The target was an AA1-like domain-containing protein.

Target sequence: MQFTPLTTAVLGFFLSSVSAMPTALLNRDVSTTQYEISTLKTHFMGKNSGIADGSWPPGSEFNSTIELVINYPSAVAESTIPETATCTANWVYGTHPDDWVLCDDANLAWKFTEFNTEASFTIEVGRKFSEGNVYTGSVRITSNRQDNDSWFTCIGGAPTTGINCNLDGIMSQQKSPIPVGIAPDPSASF

Starting minibinder sequence: MKEKLEELRKLVKKYAENFYVDDKFGTISVRKKDIPGFSIKKIESKGFYVEDEFDPNFLFFMV

Folding the sequences together gives this model.
């Protein structure tokens, strides 16, 4: 007899089980420290126009906008060339998004997680590797030398112009890029 | 920042009657039509910063 089916099944079973690596082992090679925001620009239309009664004249309203660029490591294991995702959004004045917003790569997303003012908030970045396998990290953004998280230079106070903020302005305490550490996040879905 | 902003306010007032002060951002803005163009260099020479590209109608002076 060539061999017993049990002996072949045991060797094949062990080899098949060992060679069929679980998804968790593949994910252990995921970099968590090479994420950064290289661009962050905002133009907010807040609820207060800067006119004495805080009102917006009819027809002066505009949507708030954001642009951010996320640099992140390639999904190709041997590649050392970072990839980028460009994320743009707009929303109705006097509000802000409160859920995940996809970038131009749908595996990259961002959201506001703590929104105090148009010049003080937390950005959360997410990367989806597969369904149910999302990594997230957050960065605090403040402005105009308020503290060590002052990445922003913000300009506002002229009537009906809104609030313009960007990185690396004259009143920024920190210089881009903004490092973002990520970690597995079982609660995140987008 | 408060003392520098007051210094800037006094300086801007030499060239414009109407302007807007923002204590939170440390900025003073003025309509471009309400201030003479030569004032920009005068104000910059005192160590203040000017932004003129955020809005077509306003100058923004920063401490």
């Amino acid at each position: 007899m060539q061999f017993t089916p049990l002996t072949t099944a045991v060797l094949g079973f062990f080899l098949s089980s060992v060679s069929a690596m679980p998804t968790a082992l593949l994910n252990r090679d995921v970099s968590t420290t090479q994420y950064e925001i290289s661009t962050l620009k905002t133009h907010f239309m807040g609820k207060n126009s800067g006119i004495a009664d805080g009102s917006w004249p009819p027809g002066s309203e505009f949507n708030s906008t954001i642009e951010l660029v996320i640099n992140y490591p390639s999904a190709v294991a041997e590649s050392t060339i970072p990839e980028t995702a460009t994320c743009t959004a707009n929303w109705v004045y006097g509000t802000h998004p409160d859920d995940w917003v996809l970038c131009d790569d749908a595996n990259l997303a961002w959201k506001f997680t703590e929104f105090n003012t148009e010049a003080s908030f937390t950005i959360e970045v997410g990367r989806k590797f597969s369904e149910g396998n999302v990594y997230t990290g957050s960065v605090r953004i403040t402005s105009n030398r308020q503290d060590n998280d002052s990445w922003f230079t913000c300009i506002g106070g002229a009537p009906t112009t809104g609030i313009n903020c960007n990185l690396d302005g004259i009143m920024s305490q920190q210089k881009s890029p903004i490092p973002v550490g990520i970690a597995p996040d079982p609660s995140a879905s987008f | 920042m408060k003392e520098k902003l007051e210094e800037l306010r006094k300086l801007v007032k030499k060239y414009a009657e109407n302007f807007y002060v923002d204590d939170k951002f440390g900025t003073i803005s003025v309509r471009k039509k309400d201030i003479p163009g030569f004032s920009i260099k005068k104000i910059e020479s005192k160590g203040f910063y000017v932004e003129d590209e955020f809005d077509p109608n306003f100058l923004f002076f920063m401490v």

All structures and binding outcomes described here were computed predictions, not experimental measurements.

## Candidate 1: F54I

The binder change F54I increased predicted affinity over the starting design. Phenylalanine at this loop position had rested against target I155 and N164, and isoleucine kept both partners. The contacts alone therefore did not explain the gain, although a smaller, branched hydrophobic side chain may have fitted there more easily than a ring. This candidate became the current lead.

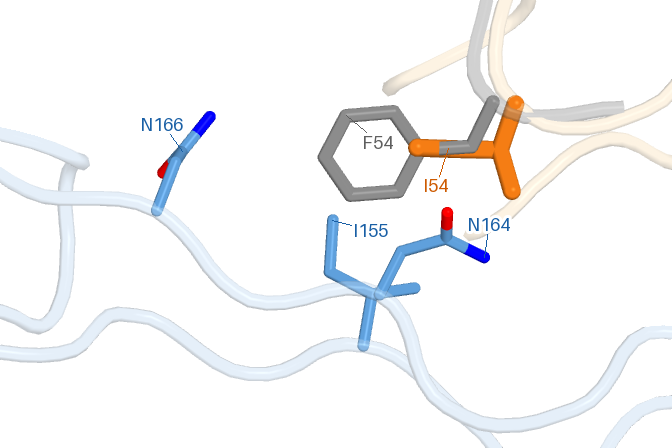
F54I beside target I155, N164 and N166, with the old side chain in gray, the new one in orange and target residues in blue. Only one of the repeated predictions is pictured each time, with dashes for its possible hydrogen bonds; the text follows the consensus of the predictions, so the two can differ.

## Candidate 2: D22S

With D22S, the design ranked about level with the current lead, which was retained. Aspartate in the binder's first strand had lain against target G156 and G157, whereas the shorter serine only grazed them. Neither the negative charge nor that close contact appeared essential in this background.

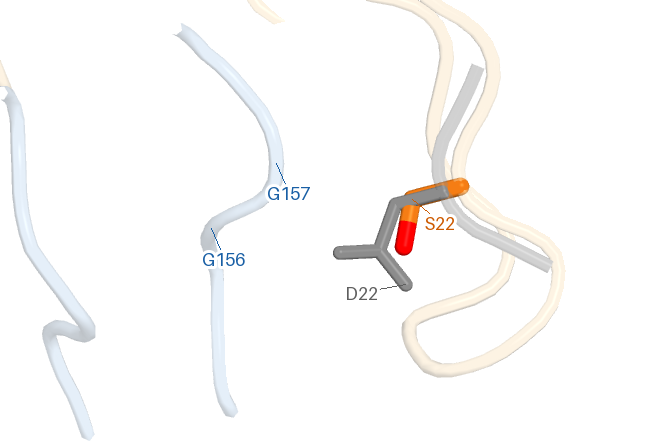
D22S next to target G156 and G157.

## Candidate 3: D22G+I54P+F58I

D22G+I54P+F58I gave a far poorer predicted binder and was discarded. In the current lead, D22 met target G156 and G157, I54 met target I155 and N164, and F58, in the fourth strand, covered target A158, P159 and T161. The variant could not be placed reliably on the target. Glycine can loosen a strand, proline restricts a loop and isoleucine offers less surface than phenylalanine, but these possible causes could not be separated.

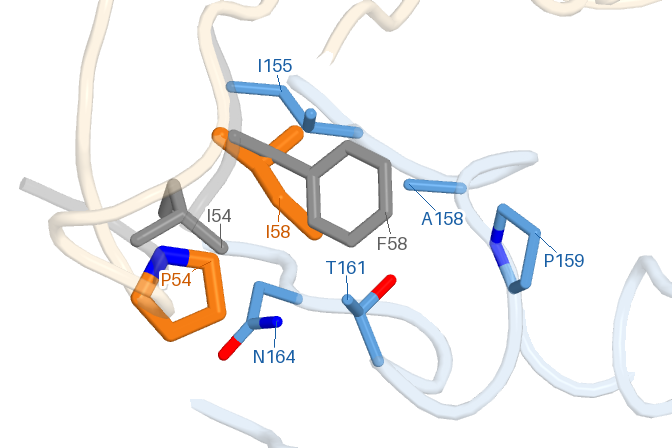
I54P and F58I, superimposed on the earlier design's pose, with target I155, A158, P159, T161 and N164.

## Candidate 4: M1R+N18E+M62L

Predicted affinity was essentially unchanged by M1R+N18E+M62L, and the changes were not kept. Binder M1 had only brushed target N144, and neither R1 nor either residue at loop position 18 made a persistent contact. In the fourth strand, leucine preserved the packing of M62 against target I155, I170 and M171, suggesting that a hydrophobic side chain of similar size could serve there.

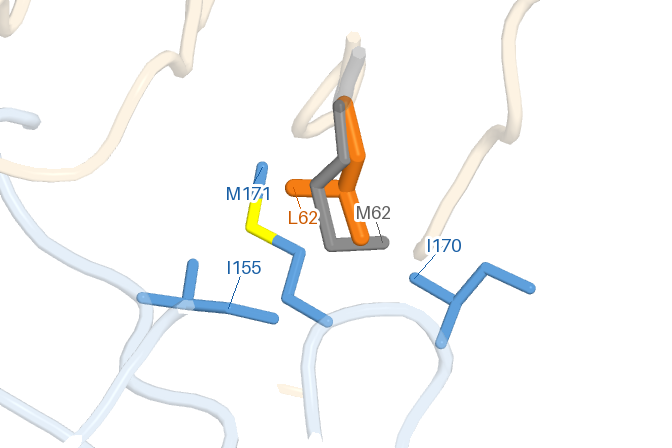
M62L among target I155, I170 and M171.

## Candidate 5: D23Y+T27Q+I54V

The modelled interaction grew stronger with D23Y+T27Q+I54V, and all three changes passed into the current lead. In the binder's second strand, T27 had hydrogen-bonded to the backbone of target G156. The longer glutamine kept that bond, reached the backbone of target C154 as well and lay against target I155.

Binder loop position 23 had no lasting contact before or after, and V54 retained the partners of I54. Elsewhere, binder D55 gained a hydrogen bond to target T161 as F58 lost contact with that residue. The reach of the glutamine amide offered a plausible explanation, but this candidate did not isolate it.

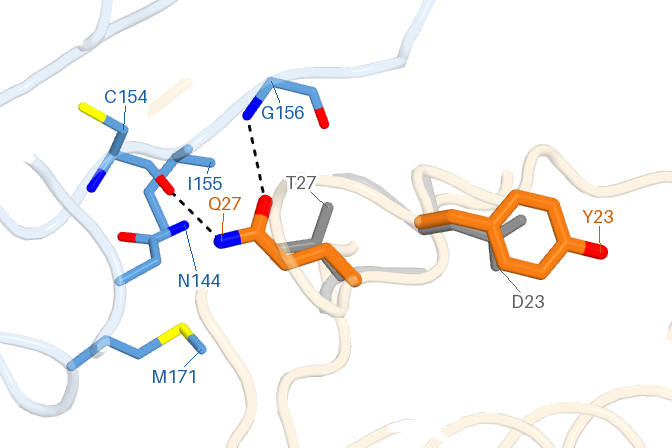
T27Q and D23Y with target N144, C154, I155, G156 and M171.

## Candidate 6: Y20I

Y20I ranked far worse than the current lead and was dropped. The tyrosine, in the binder's first strand, had packed against target P159, and with isoleucine no dependable bound arrangement emerged. Aromatic rings often stack favorably on proline, so the loss of that flat face was a likely cause.

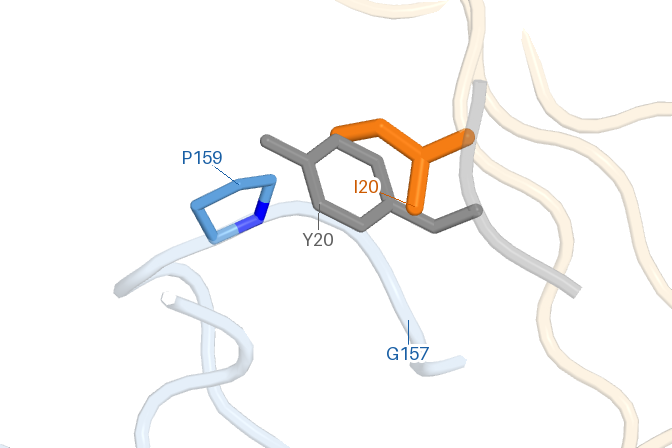
Y20I near target G157 and P159.

## Candidate 7: D22E

Predicted affinity decreased with D22E, so aspartate stayed. Glutamate still touched target G157, but binder F25 lost its backbone hydrogen bond to target N144, while binder M1 and M62 parted from target R145 and M171, respectively. Since the charge was conserved and serine had been tolerated earlier, the extra length may have unsettled the fit against this glycine-rich target loop.

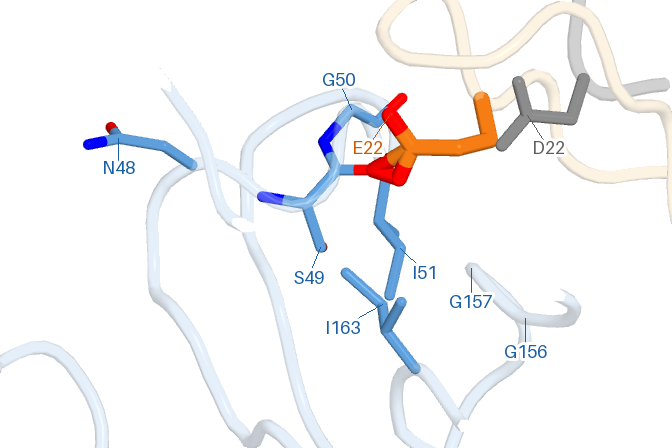
D22E with surrounding target residues, including G50, G156, G157 and I163.

## Candidate 8: D55H

D55H made a poorer predicted binder and was not adopted. Aspartate in this binder loop had both touched and hydrogen-bonded to target T161, whereas histidine kept the contact without the bond. New packing of binder S29 on target A158 and F58 on target T161 evidently did not compensate. The compact carboxylate was probably the better partner for the threonine.

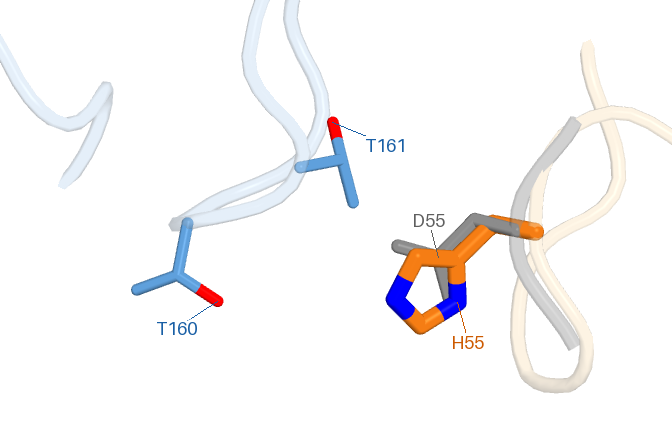
D55H alongside target T160 and T161.

## Candidate 9: Q27S

Q27S weakened the modelled interaction, and the current lead stood. Serine only skimmed target G156, giving up glutamine's hydrogen bonds to the backbone of target C154 and G156 and its packing against target I155. Binder D22 gained a bond to the backbone of target G157, but D55 lost its bond to target T161. This single change supported the inference that position 27 benefited from a polar side chain with longer reach.

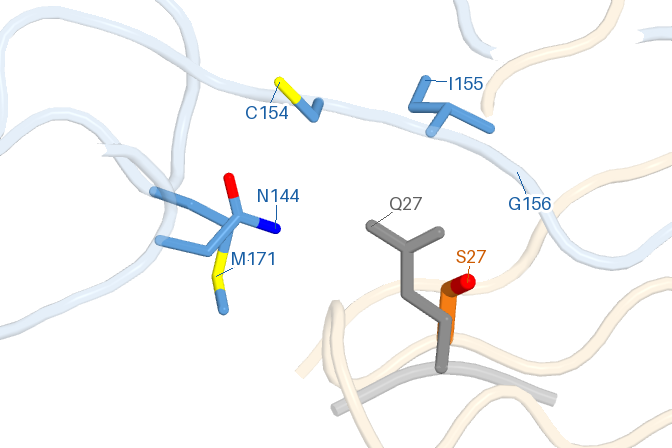
Q27S facing target N144, C154, I155, G156 and M171.

## Candidate 10: F58A

Predicted affinity fell sharply with F58A, which was rejected. The binder's phenylalanine had covered target A158 and P159, and the alanine variant had no reliable placement. A methyl group presumably could not replace the broad ring that shielded this nonpolar part of the target loop from water.

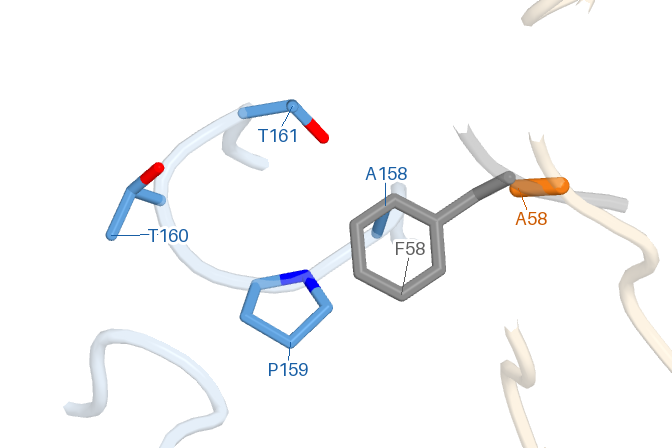
F58A by target A158, P159, T160 and T161.

## Candidate 11: M1K+S29Y+M62T

The combination M1K+S29Y+M62T ranked much worse and was set aside. Binder M1 had contacted target R145 and M171, second-strand S29 had lightly touched target G157 and A158, and M62 had nestled against target I155, I170 and M171. The variant's position was too uncertain to assign new contacts. A positive charge near arginine, a bulky ring close to the target loop or lost hydrophobic surface could each have contributed.

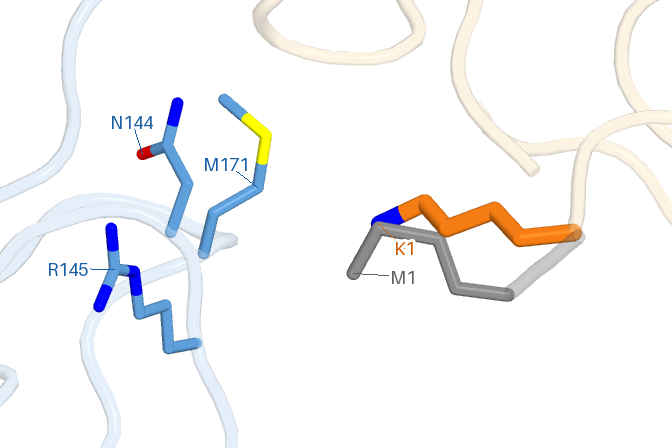
M1K with target N144, R145 and M171.

## Candidate 12: Y49L

Y49L lowered predicted affinity and was not carried forward. Both side chains at this third-strand position rested on target I170, but with leucine, binder F25 lost its backbone hydrogen bond to target N144 and M1 left target R145. The local contact did not account for the result, though the larger ring may have helped to seat the binder as a whole.

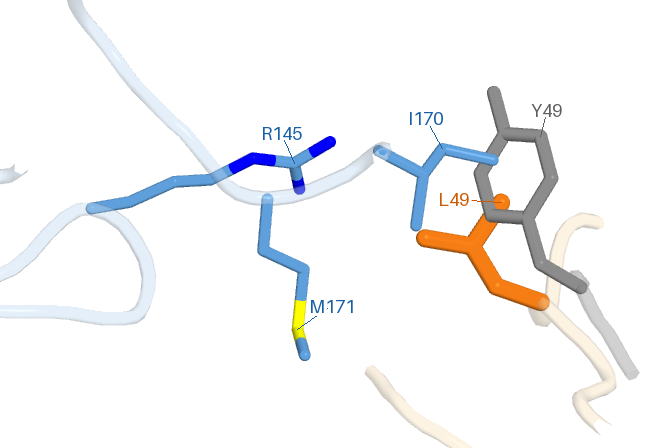
Y49L near target R145, I170 and M171.

## Candidate 13: F25Q

The modelled interaction became far weaker with F25Q, so phenylalanine was retained. From its binder loop, F25 had packed among target A119, C154, I155, G156 and I163 and formed a backbone hydrogen bond with target N144. No trustworthy complex was obtained with glutamine, whose polar amide was probably ill suited to this largely nonpolar site.

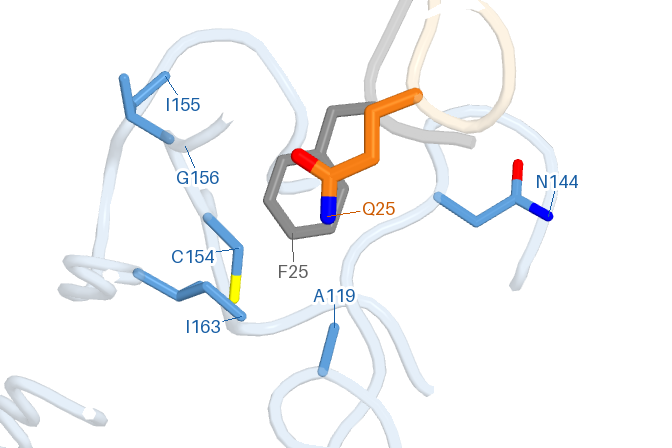
F25Q amid target A119, N144, C154, I155, G156 and I163.

## Candidate 14: K24R

K24R produced a better predicted binder, which became the current lead. Lysine in this binder loop had found no stable partner, whereas arginine hydrogen-bonded to the backbone of target G50. Because both residues are positive, the gain more likely reflected the reach and bonding geometry of the guanidinium group than charge. Binder M1 lost its contact with target R145, suggesting that this contact was dispensable.

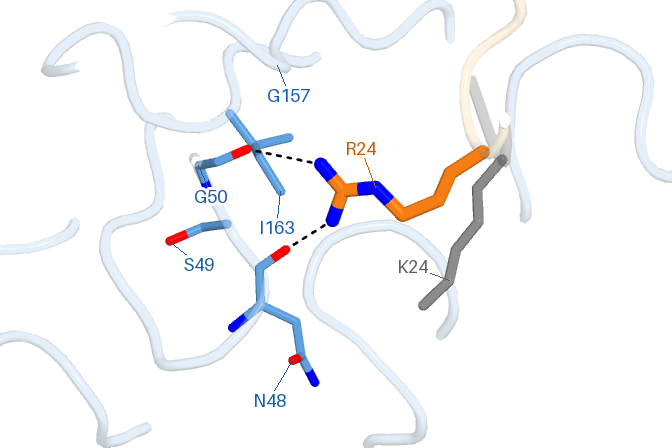
K24R with target N48, S49, G50, G157 and I163.

## Candidate 15: M62T

On its own, M62T caused a large decrease in predicted affinity and was discarded. Methionine had spanned target I155, I170 and M171, but the short, polar threonine reached only M171. Together with the earlier tolerance of leucine, this pointed to a need for a sizeable hydrophobic side chain. The same change could have been enough to explain candidate 11, although its companions there were never tested alone.

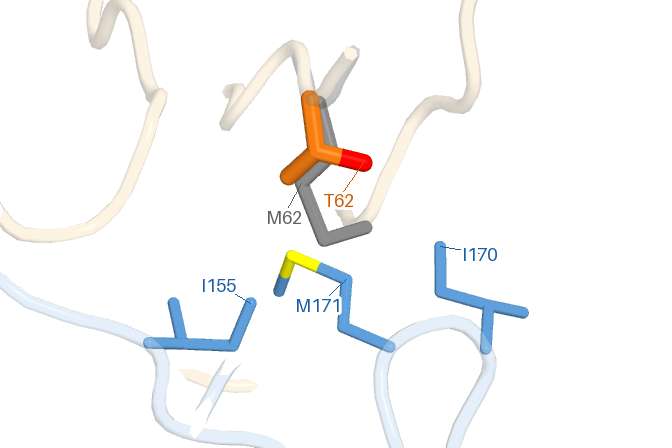
M62T opposite target I155, I170 and M171.

## Candidate 16: R24K+S29A+V54F

R24K+S29A+V54F ranked far worse, leaving the current lead in place. Lysine exchanged the bond to the backbone of target G50 for contact with target T117 and a salt bridge to target E118. Binder A29 settled on target A158, which serine had only grazed, and F54 met target I155 and N164 as valine had.

Elsewhere, the hydrogen bonds from binder F25 to target N144 and from D55 to target T161 disappeared, as did the packing of Q27 on target I155. Restoring K24 and F54, each previously replaced with benefit, plausibly contributed, but no single change could be blamed.

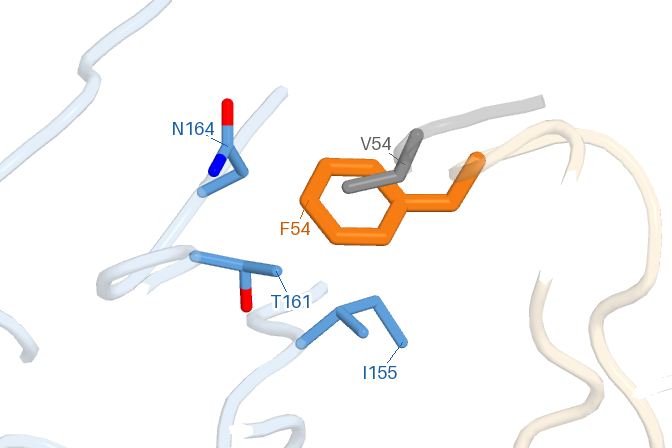
V54F beside target I155, T161 and N164.

## Candidate 17: Y20F+F25I+F58N

With Y20F+F25I+F58N, the modelled interaction weakened greatly, and none of the changes was kept. The binder shifted on the target, with F20 lying against target G50 and G157 instead of P159. Binder I25 kept the backbone bond to target N144 but no longer packed on it or on target A119, and N58 made only glancing contact with target A158. Target P159 thus lost both aromatic partners, a possible cause that could not be separated from the change at position 25.

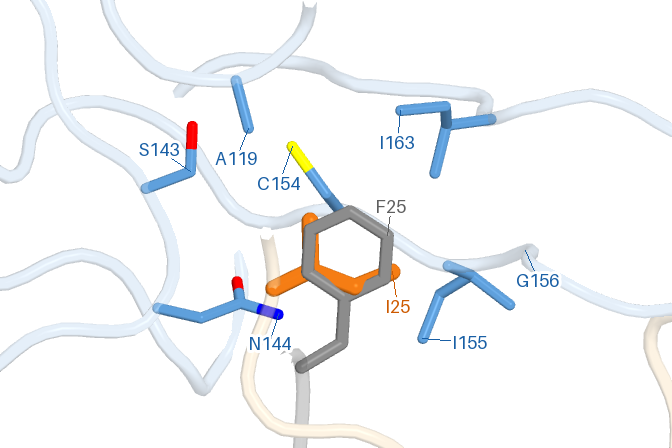
F25I with nearby target residues, including A119, N144, C154, G156 and I163.

## Candidate 18: Y20L+E51R+F61Y

Y20L+E51R+F61Y was a much poorer predicted binder than the current lead and was dropped. Binder Y20 had lain on target P159 and third-strand E51 on target I155, while fourth-strand F61 had no consistent target contact. The variant could not be positioned with confidence. Loss of the ring at position 20 echoed Y20I, but the charge reversal at 51 or the added hydroxyl at 61 may also have mattered.

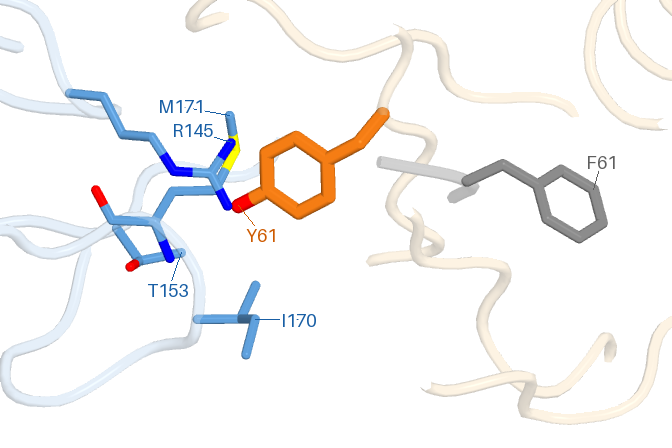
F61Y, superimposed on the earlier design's pose, with target R145, T153, I170 and M171.

## Final design and target preferences

Candidate 14 was the best design overall. It carried D23Y+K24R+T27Q+F54V relative to the starting design, ranked far better than that design and had a confidently predicted interface.

Final sequence: MKEKLEELRKLVKKYAENFYVDYRFGQISVRKKDIPGFSIKKIESKGFYVEDEVDPNFLFFMV

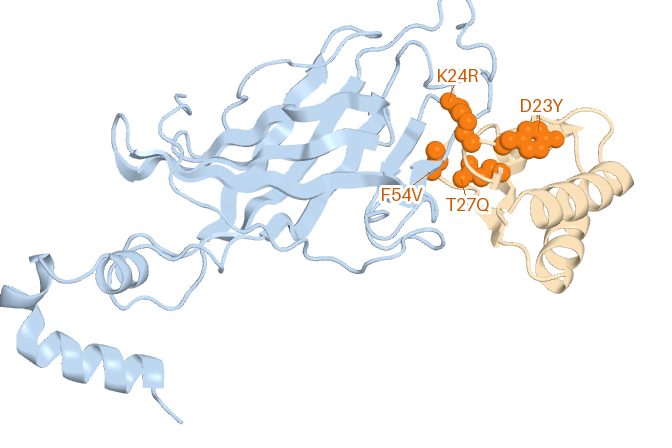
The whole final complex, with the target in pale blue, the binder in pale orange and side chains that differ from the start as orange spheres.

The predictions favored hydrophobic cover over the target segment from C154 to P159 and the patch at I170 and M171. Aromatic binder residues supplied much of it: F25 among target A119, C154 and I163, Y20 and F58 around target P159, and Y49 on target I170. Binder F60 also lay across the segment but was never varied. Position 62 suited methionine or, apparently, leucine, and position 54 a compact branched residue such as isoleucine or valine.

The favored polar residues made direct hydrogen bonds: binder Q27 to the backbone of target C154 and G156, R24 to the backbone of target G50, and D55 to target T161. Binder position 22 accepted aspartate or serine, and the contribution of Y23 remained unresolved. The predictions argued against lengthening residue 22, shortening Q27 or replacing D55 with histidine, and most strongly against removing the rings at 20, 25 and 58 or placing a short polar side chain at 62.